Editing a minibinder against Thoeris protein ThsB

The target was the bacterial Thoeris protein ThsB, a TIR-like domain-containing protein.

Target sequence: MARRTFFSFHYQRDVWRANVVRNSGVVIGSSAAGFYDASLWEEAKKKGDVEIKKMIDEGLRNTSVTVVLIGAKSAGRKYINYEIEQSIKRGNGILGIHVHNIKNKDGETDEKGAVPTKLINGGYKVYNWPFDSDKFSKWVDDAYNAAN

Starting binder: MSLKERLYAAVRRKARLVRAGRWEEAFRVQAEVNRLVDELNARGEEEILGEYFDKSAAFAEKGGEDAAEFFR

Structure prediction before any mutation:
Amino acid sequence: MARRTFFSFHYQRDVWRANVVRNSGVVIGSSAAGFYDASLWEEAKKKGDVEIKKMIDEGLRNTSVTVVLIGAKSAGRKYINYEIEQSIKRGNGILGIHVHNIKNKDGETDEKGAVPTKLINGGYKVYNWPFDSDKFSKWVDDAYNAAN
Amino acid sequence: MSLKERLYAAVRRKARLVRAGRWEEAFRVQAEVNRLVDELNARGEEEILGEYFDKSAAFAEKGGEDAAEFFR
């Protein structure tokens, strides 16, 4: 059974990289929340902090694993701590994946980004993107099992 | 309608729901957006997806735009 996964990522910098990770086949159908366009996020920003948190909470609903995609600017995202905190509160499996080596549409890699402090302090596993969907699938399962 | 047209229509519909505060409905439409992108990926439509992601990133960069108009 495919695991419903929440992806946390820096949309403007890393959306193509996030698309590569999702297209790996580990997440099937519509199980990933908050993916593929900025309009959901940008419209929520117009309504303020309470609505952004509602959006994040709704995106996490019915997920069992949170994958934090770590690009050059991910650690500085305003709500990344809230996403991780709510993931912990829900009992989701949690892992980090460095995505800087995934080429964007223009064939460019990026600088390796800092690991968000909440991942470090929580002792969650952080990996480099393996370019191997079986390894990624195993790491997702490991994170799920660690939480359950 | 083409997959591209369906994708842009779904994005516009979602934006209107978000603006109205109808989050549960917006997330159901988001699932449709995700399925359309998944299908475009499966078909190898990299040019359509690249254009879409570039447009979405430009929307986010400008800020303050109306998504329903921007994604026409």
């Amino acid at each position: 059974m495919a695991r419903r996964t929440f992806f946390s990522f820096h949309y403007q910098r890393d959306v193509w990289r996030a698309n590569v990770v999702r297209n790996s086949g580990v997440v099937i159908g519509s199980s990933a929340a908050g993916f593929y366009d900025a309009s959901l996020w940008e419209e929520a920003k117009k309504k303020g902090d309470v609505e952004i948190k509602k959006m994040i909470d709704e995106g996490l609903r019915n997920t069992s694993v949170t994958v934090v995609l770590i690009g050059a600017k991910s650690a500085g995202r305003k709500y990344i701590n809230y996403e991780i905190e709510q993931s912990i509160k829900r009992g989701n499996g949690i892992l980090g994946i460095h995505v800087h080596n995934i080429k964007n549409k223009d064939g460019e890699t990026d600088e390796k980004g800092a690991v968000p402090t909440k991942l470090i302090n929580g002792g969650y596993k952080v990996y480099n993107w393996p370019f191997d969907s079986d390894k990624f699938s195993k790491w997702v399962d490991d994170a799920y099992n660690a939480a359950n | 309608m083409s997959l591209k047209e369906r994708l842009y229509a779904a994005v516009r519909r979602k934006a209107r729901l978000v603006r109205a505060g109808r989050w549960e409905e917006a997330f159901r439409v988001q699932a449709e957006v995700n399925r359309l992108v998944d299908e475009l990926n499966a078909r190898g439509e990299e040019e359509i997806l690249g254009e879409y992601f570039d447009k979405s990133a430009a929307f986010a960069e400008k800020g303050g735009e109306d998504a329903a108009e921007f994604f026409r």

None of these binders was made or tested; their structures and binding effects are all computed predictions.

1. Y52R+F53V+A57Q was predicted to greatly diminish binding relative to the starting design, the first running best. Binder Phe53 had rested against target Val15, Trp16, Asn19 and Tyr36, and binder Tyr52 against target Asp37. The mutant could not be placed reliably, perhaps because valine cannot cover that broad, largely nonpolar patch.

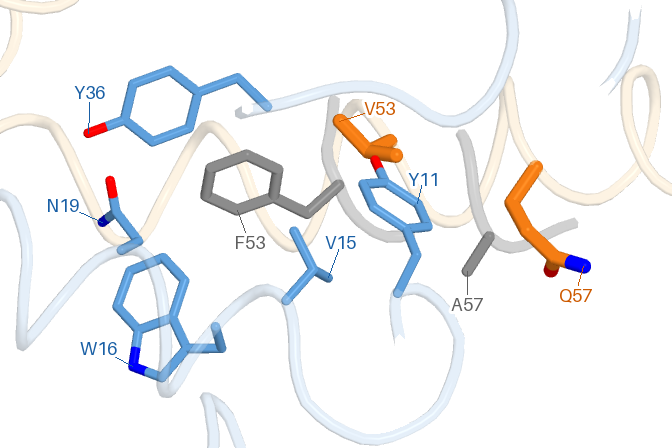
F53V+A57Q on the earlier pose near target Tyr11, Val15 and Trp16, with old side chains gray, new ones orange and target residues blue. Dashes in these pictures mark polar contacts in a single prediction; the description keeps to bonds found in a majority of the models.

2. For D38G+E51K+G64N, predicted affinity was far lower, and the binding position was uncertain. Binder Asp38 had formed a salt bridge with target Arg22, whereas the other two positions made little or no contact. Glycine removed that charge and may also have loosened the binder's second helix.

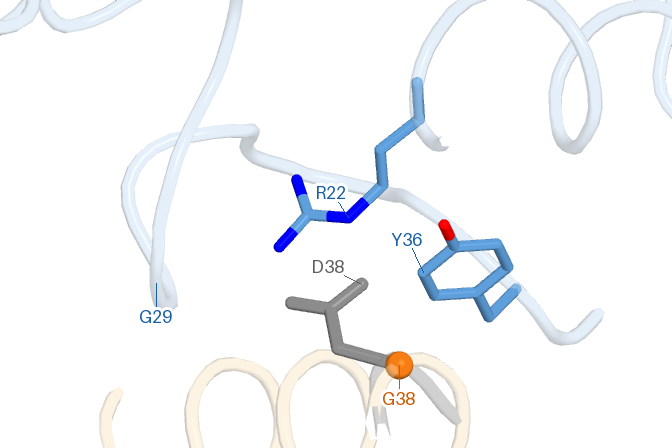
D38G on the earlier pose, near target Arg22, Gly29 and Tyr36.

3. F53R+E61L was predicted to be harmful. No dependable model of the complex emerged, but a charged arginine plausibly suited target Val15 and Trp16 less than the aromatic ring had. Binder Glu61 had only grazed target Gln12.

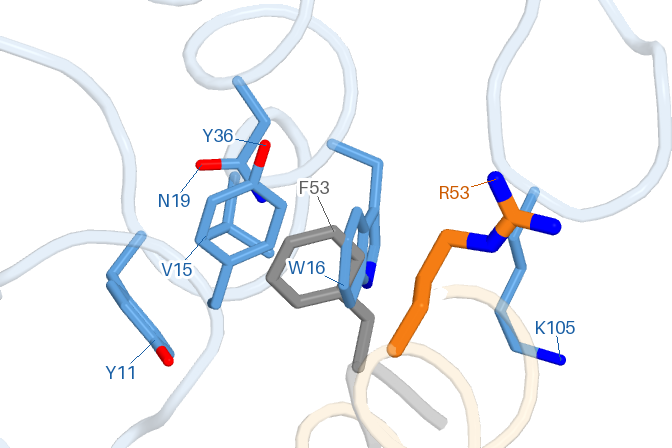
F53R with target Val15, Trp16, Asn19 and Tyr36.

4. Q30K+A57I+F59Y was predicted to boost binding and became the running best. Binder Ile57 reached target Gln12 and Val15, which alanine had not. Binder Tyr59 kept the ring's contacts with target Ala38, Ser39 and Glu42 and added a hydrogen bond to Glu43. Binder Lys30 gave up a hydrogen bond to the backbone of target Phe35 and lay against Gly34 and Leu40. A likely repulsion between binder Asp66 and target Glu43 also disappeared, so several changes may have contributed.

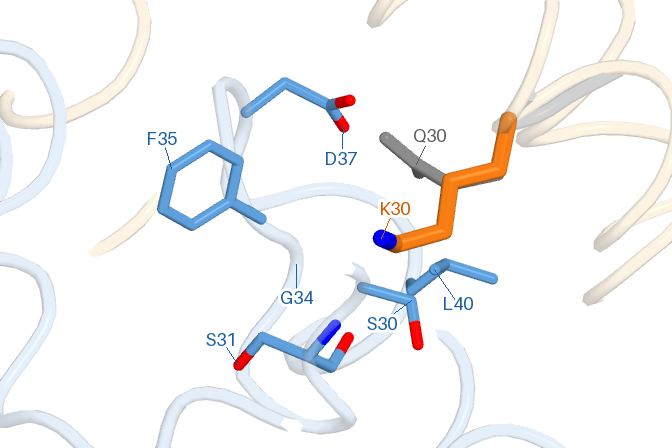
Q30K with target Gly34, Phe35, Asp37 and Leu40.

5. A15W+V18A+S56M was expected to be a stronger binder, and all three edits were carried forward. In the binder's first helix, Trp15 covered target Ser39 and Glu43 and hydrogen-bonded to the latter, while binder Ala18 still met target Leu40 and Glu43. Binder Met56 traded serine's hydrogen bonds for wider packing against target Tyr11, Asp37, Ala38 and Ser39. The added buried surface may have outweighed the lost bonds.

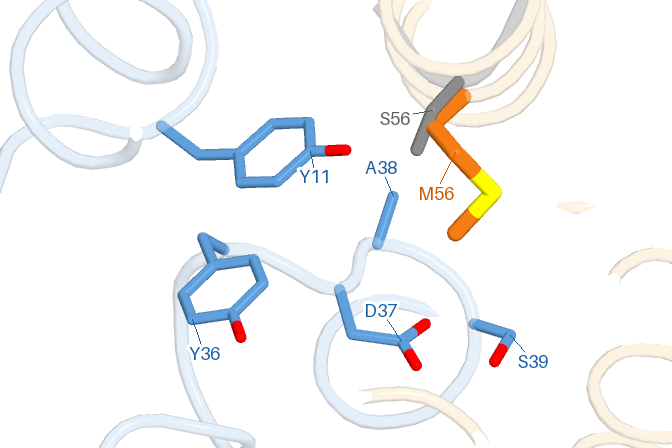
S56M with target Tyr11, Asp37, Ala38 and Ser39.

6. N41D+Y52E+I57V+Y59M was predicted to destabilize the complex severely and gave no reliable binding geometry. Methionine lacked the hydroxyl that had linked binder Tyr59 to target Glu43, and valine shortened the side chain facing target Tyr11 and Gln12. The two new carboxylates may also have been costly, one replacing the amide bonded to target Asn19 and the other a residue near target Asp37.

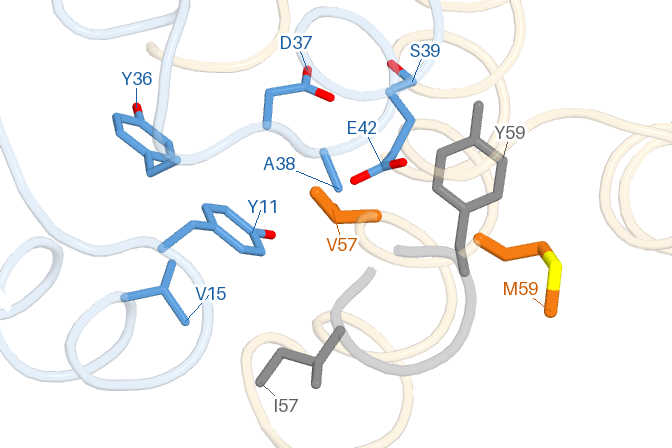
Y59M+I57V on the earlier pose, near target Tyr11, Val15, Ser39 and Glu42.

7. With E46M+G50A, predicted affinity was higher, making this mutant the running best. The contacts did not explain the gain: binder residue 46 still leaned on target Trp16, and residue 50 still only brushed target Trp16 and Lys105. Methionine may suit the indole ring better than glutamate, and alanine may steady the binder's third helix.

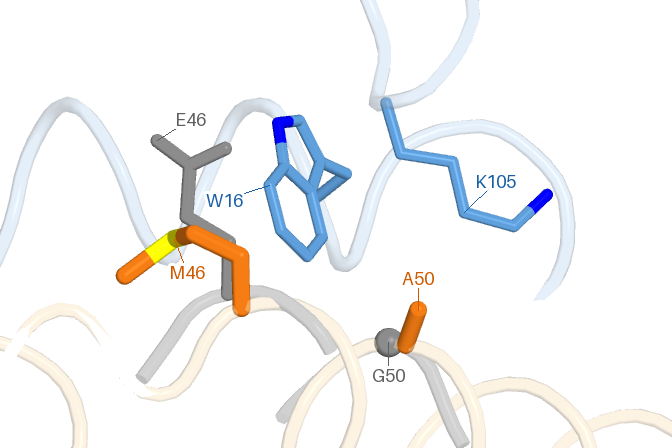
G50A+E46M with target Trp16 and Lys105.

8. R6Q+R13E+A67L was expected to be a weaker binder. None of the original residues had held a steady target contact, and binder Leu67 merely grazed target Ser39. Elsewhere, binder Lys30 and Ile57 lost packing against target Asp37 and Val15, respectively. The cause may have been indirect, such as reduced positive charge facing an acidic surface.

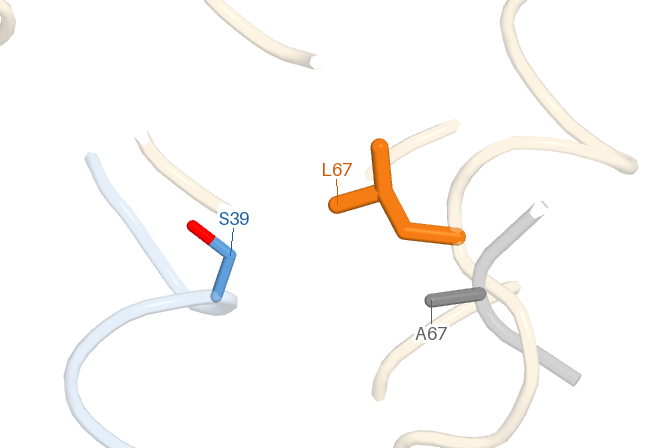
A67L beside target Ser39.

9. A18Y+E24D+F27T was predicted to diminish binding. Binder Phe27 had nestled among target Tyr36, Leu40, Met55, Glu58 and Gly59, but threonine scarcely reached Glu58. The shorter binder Asp24 lost the salt bridge to target Arg61, and binder Tyr18 found no partners beyond alanine's. Vacating the aromatic site probably contributed.

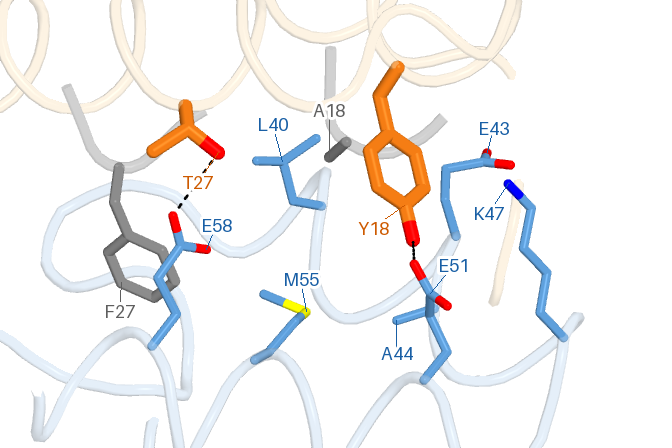
A18Y+F27T with target Leu40, Glu43, Met55 and Glu58.

10. E24T+L49Y+I57M had lower predicted affinity. Binder Thr24 and Tyr49 formed hydrogen bonds to target Glu58 and Asn19, respectively, but the bridge to target Arg61 and binder Asn41's own bond to target Asn19 were lost. Binder Met57 kept target Val15 while releasing Tyr11 and Gln12. New hydrogen bonds may gain little when they displace existing interactions.

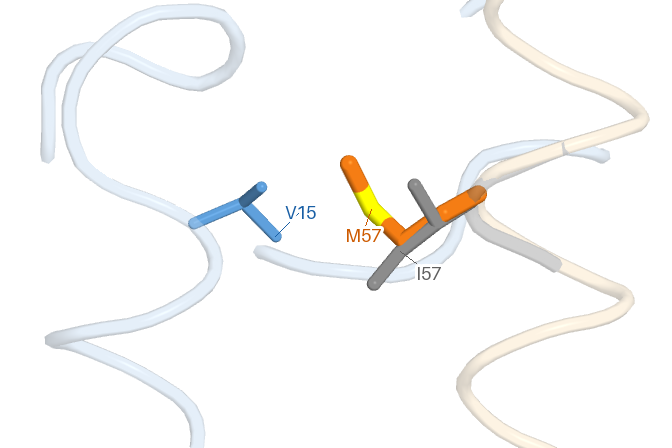
I57M beside target Val15, with the old binder laid onto the new pose.

11. F27R+N41Q+Y59Q+A60S was predicted to be very harmful. Binder Arg27 only skimmed target Leu40 and Glu58, binder Gln59 held no steady contact, and binder Gln41 bonded to target Tyr36 in place of Asn19. New hydrogen bonds from binder Ser60 to target Gln12 and Glu42 apparently could not offset changes that included losing two aromatic rings.

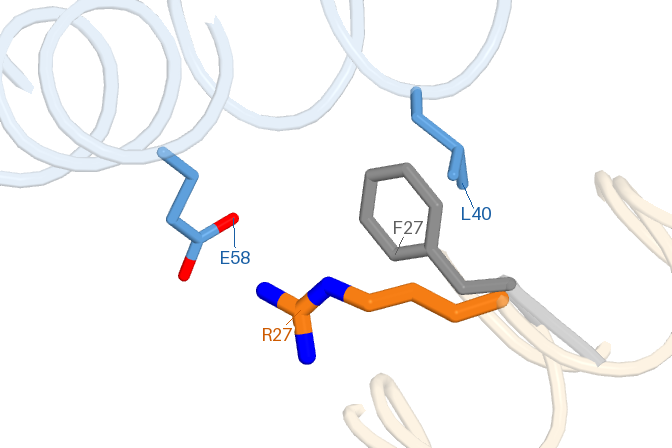
F27R near target Leu40 and Glu58, with the old binder laid onto the new pose.

12. N34A+N41L+Y59Q was expected to be a much weaker binder. Binder Ala34 no longer reached target Arg22, and binder Leu41, with no amide to offer target Asn19, lost contact. Binder Gln59 again failed to reproduce tyrosine's packing and hydrogen bond. Both the polar contacts and the ring may have mattered.

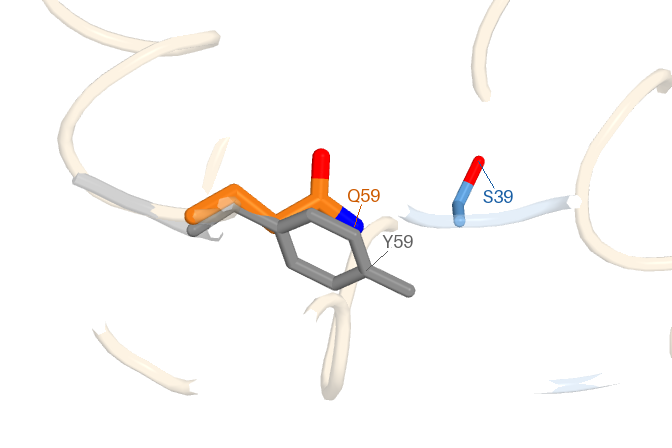
Y59Q beside target Ser39, with the old binder laid onto the new pose.

13. W15Y+E24K+K62L was predicted to destabilize the complex. Binder Tyr15 still lay against target Glu43 but lacked tryptophan's hydrogen bond. Binder Lys24 stayed on target Glu58 without the bridge to Arg61, while binder residue 62 remained out of contact. Either lost interaction could have contributed.

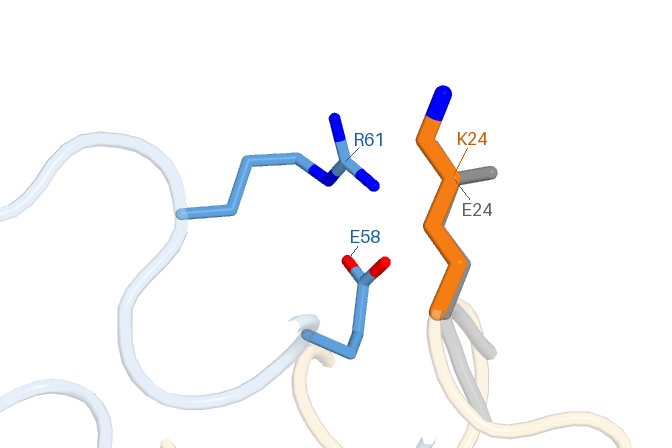
E24K with target Glu58 and Arg61.

14. V11N+A20E+E24K+F70Y was predicted to stabilize the complex and became the running best. The contacts offered little explanation. Binder Asn11 lightly touched target Asp37 and Ser39, binder Glu20 grazed the oppositely charged target Lys47, and binder Tyr70 made no steady contact. Binder Lys24 lay against target Glu58 but near the like-charged Arg61. Since E24K also appeared in the previous mutant, the accompanying edits presumably made the difference.

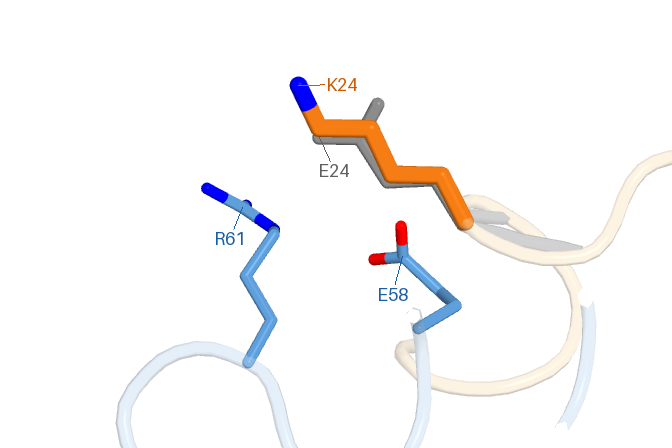
E24K alongside target Glu58 and Arg61.

15. For A18V+M56S+I57A, predicted affinity was much lower. Binder Ser56 regained its hydrogen bond to target Tyr11, and binder Val18 added a backbone hydrogen bond with target Lys47. Binder Ala57, however, surrendered isoleucine's packing against target Tyr11, Gln12 and Val15. Nonpolar bulk here seemed to be worth more than the added bonds.

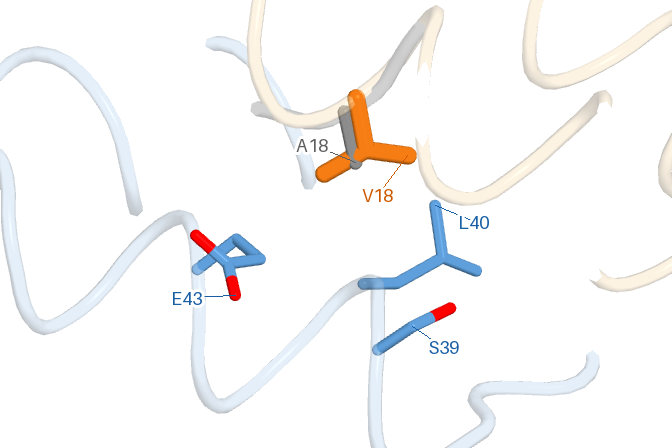
A18V with target Ser39, Leu40 and Glu43.

16. K24R+I57T+Y59A+G64H was predicted to diminish binding sharply. Binder Arg24 gained a salt bridge to target Glu58, but binder Thr57 hardly reached target Tyr11, binder Ala59 lost contact, and binder His64 lacked glycine's backbone hydrogen bond with target Lys46. Losses along the third helix and the following loop probably outweighed the new charge pair.

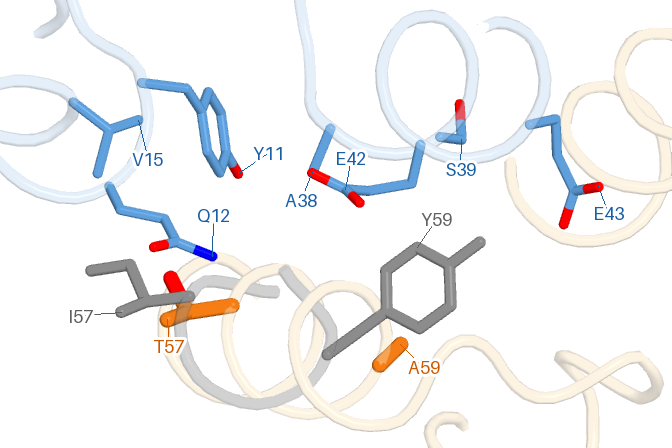
Y59A+I57T with target Tyr11, Gln12, Val15, Glu42 and Glu43.

17. F27G+F53K was predicted to be highly harmful. Binder Gly27 abandoned the site formed by target Phe35, Leu40, Met55, Glu58 and Gly59. Binder Lys53 retained target Trp16 and Asn19 but not Val15, and binder Asn41 let go of target Asn19 and Asn23. This fitted the earlier signs that the two rings helped anchor the binder.

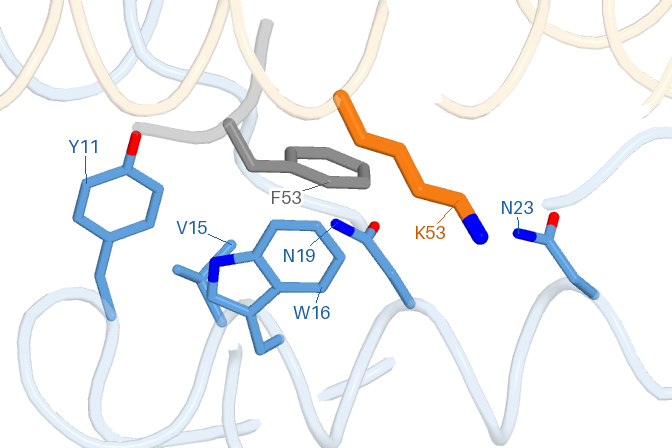
F53K with target Val15, Trp16 and Asn19.

18. R13E+A18V+M56A was expected to be a far weaker binder. Binder Val18 lost alanine's contacts with target Leu40 and Glu43, although binder Ala56 still met target Tyr11. The unedited binder Lys14 lost its salt bridge to target Asp37, its hydrogen bond to Ser39 and its packing against Leu40, suggesting that the first helix had shifted.

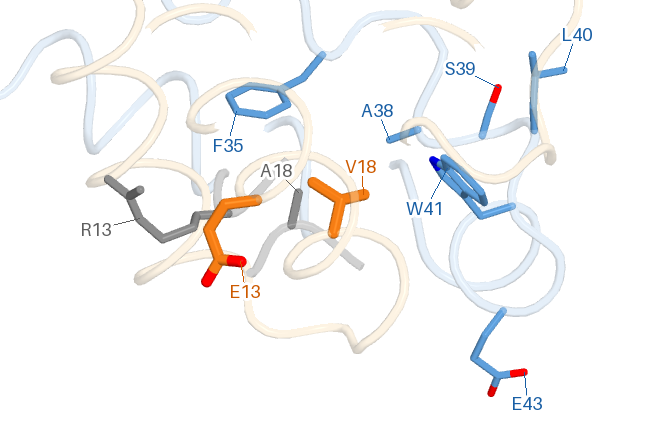
A18V+R13E with target Ser39, Leu40 and Glu43.

The best design overall was mutant 14, which also carried the edits of mutants 4, 5 and 7. Its interface was modelled with confidence, and its predicted affinity was far higher than the starting design's.

Final binder: MSLKERLYAANRRKWRLAREGRWKEAFRVKAEVNRLVDELNARGEMEILAEYFDKMIAYAEKGGEDAAEYFR

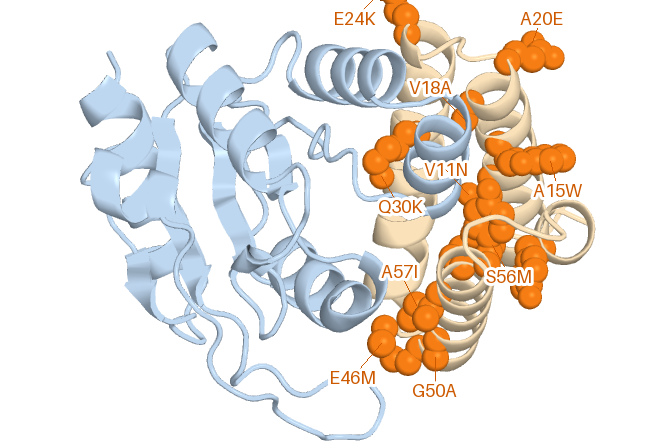
The final complex, with the target pale blue, the binder pale orange and side chains that differ from the start as orange spheres.

Every mutant combined edits, so the preferences of single positions remain inferences. The predictions favored aromatic anchors: binder Phe27, beside the unvaried Trp23, against target Leu40 and Met55, and binder Phe53 against target Val15 and Trp16. Near target Glu43 they favored rings that also donate a hydrogen bond, as binder Trp15 and Tyr59 did. Sizeable nonpolar side chains suited target Tyr11 (binder Met56 and Ile57) and perhaps target Trp16 (binder Met46), while alanine sufficed at binder position 18.

Around this packing, the predictions favored keeping binder Lys14 paired with target Asp37, binder Asp38 with target Arg22, and binder Asn41 with target Asn19. They argued against replacing the anchor rings with small or charged residues, shrinking binder positions 56 and 57, and giving up broad packing for an extra hydrogen bond or salt bridge.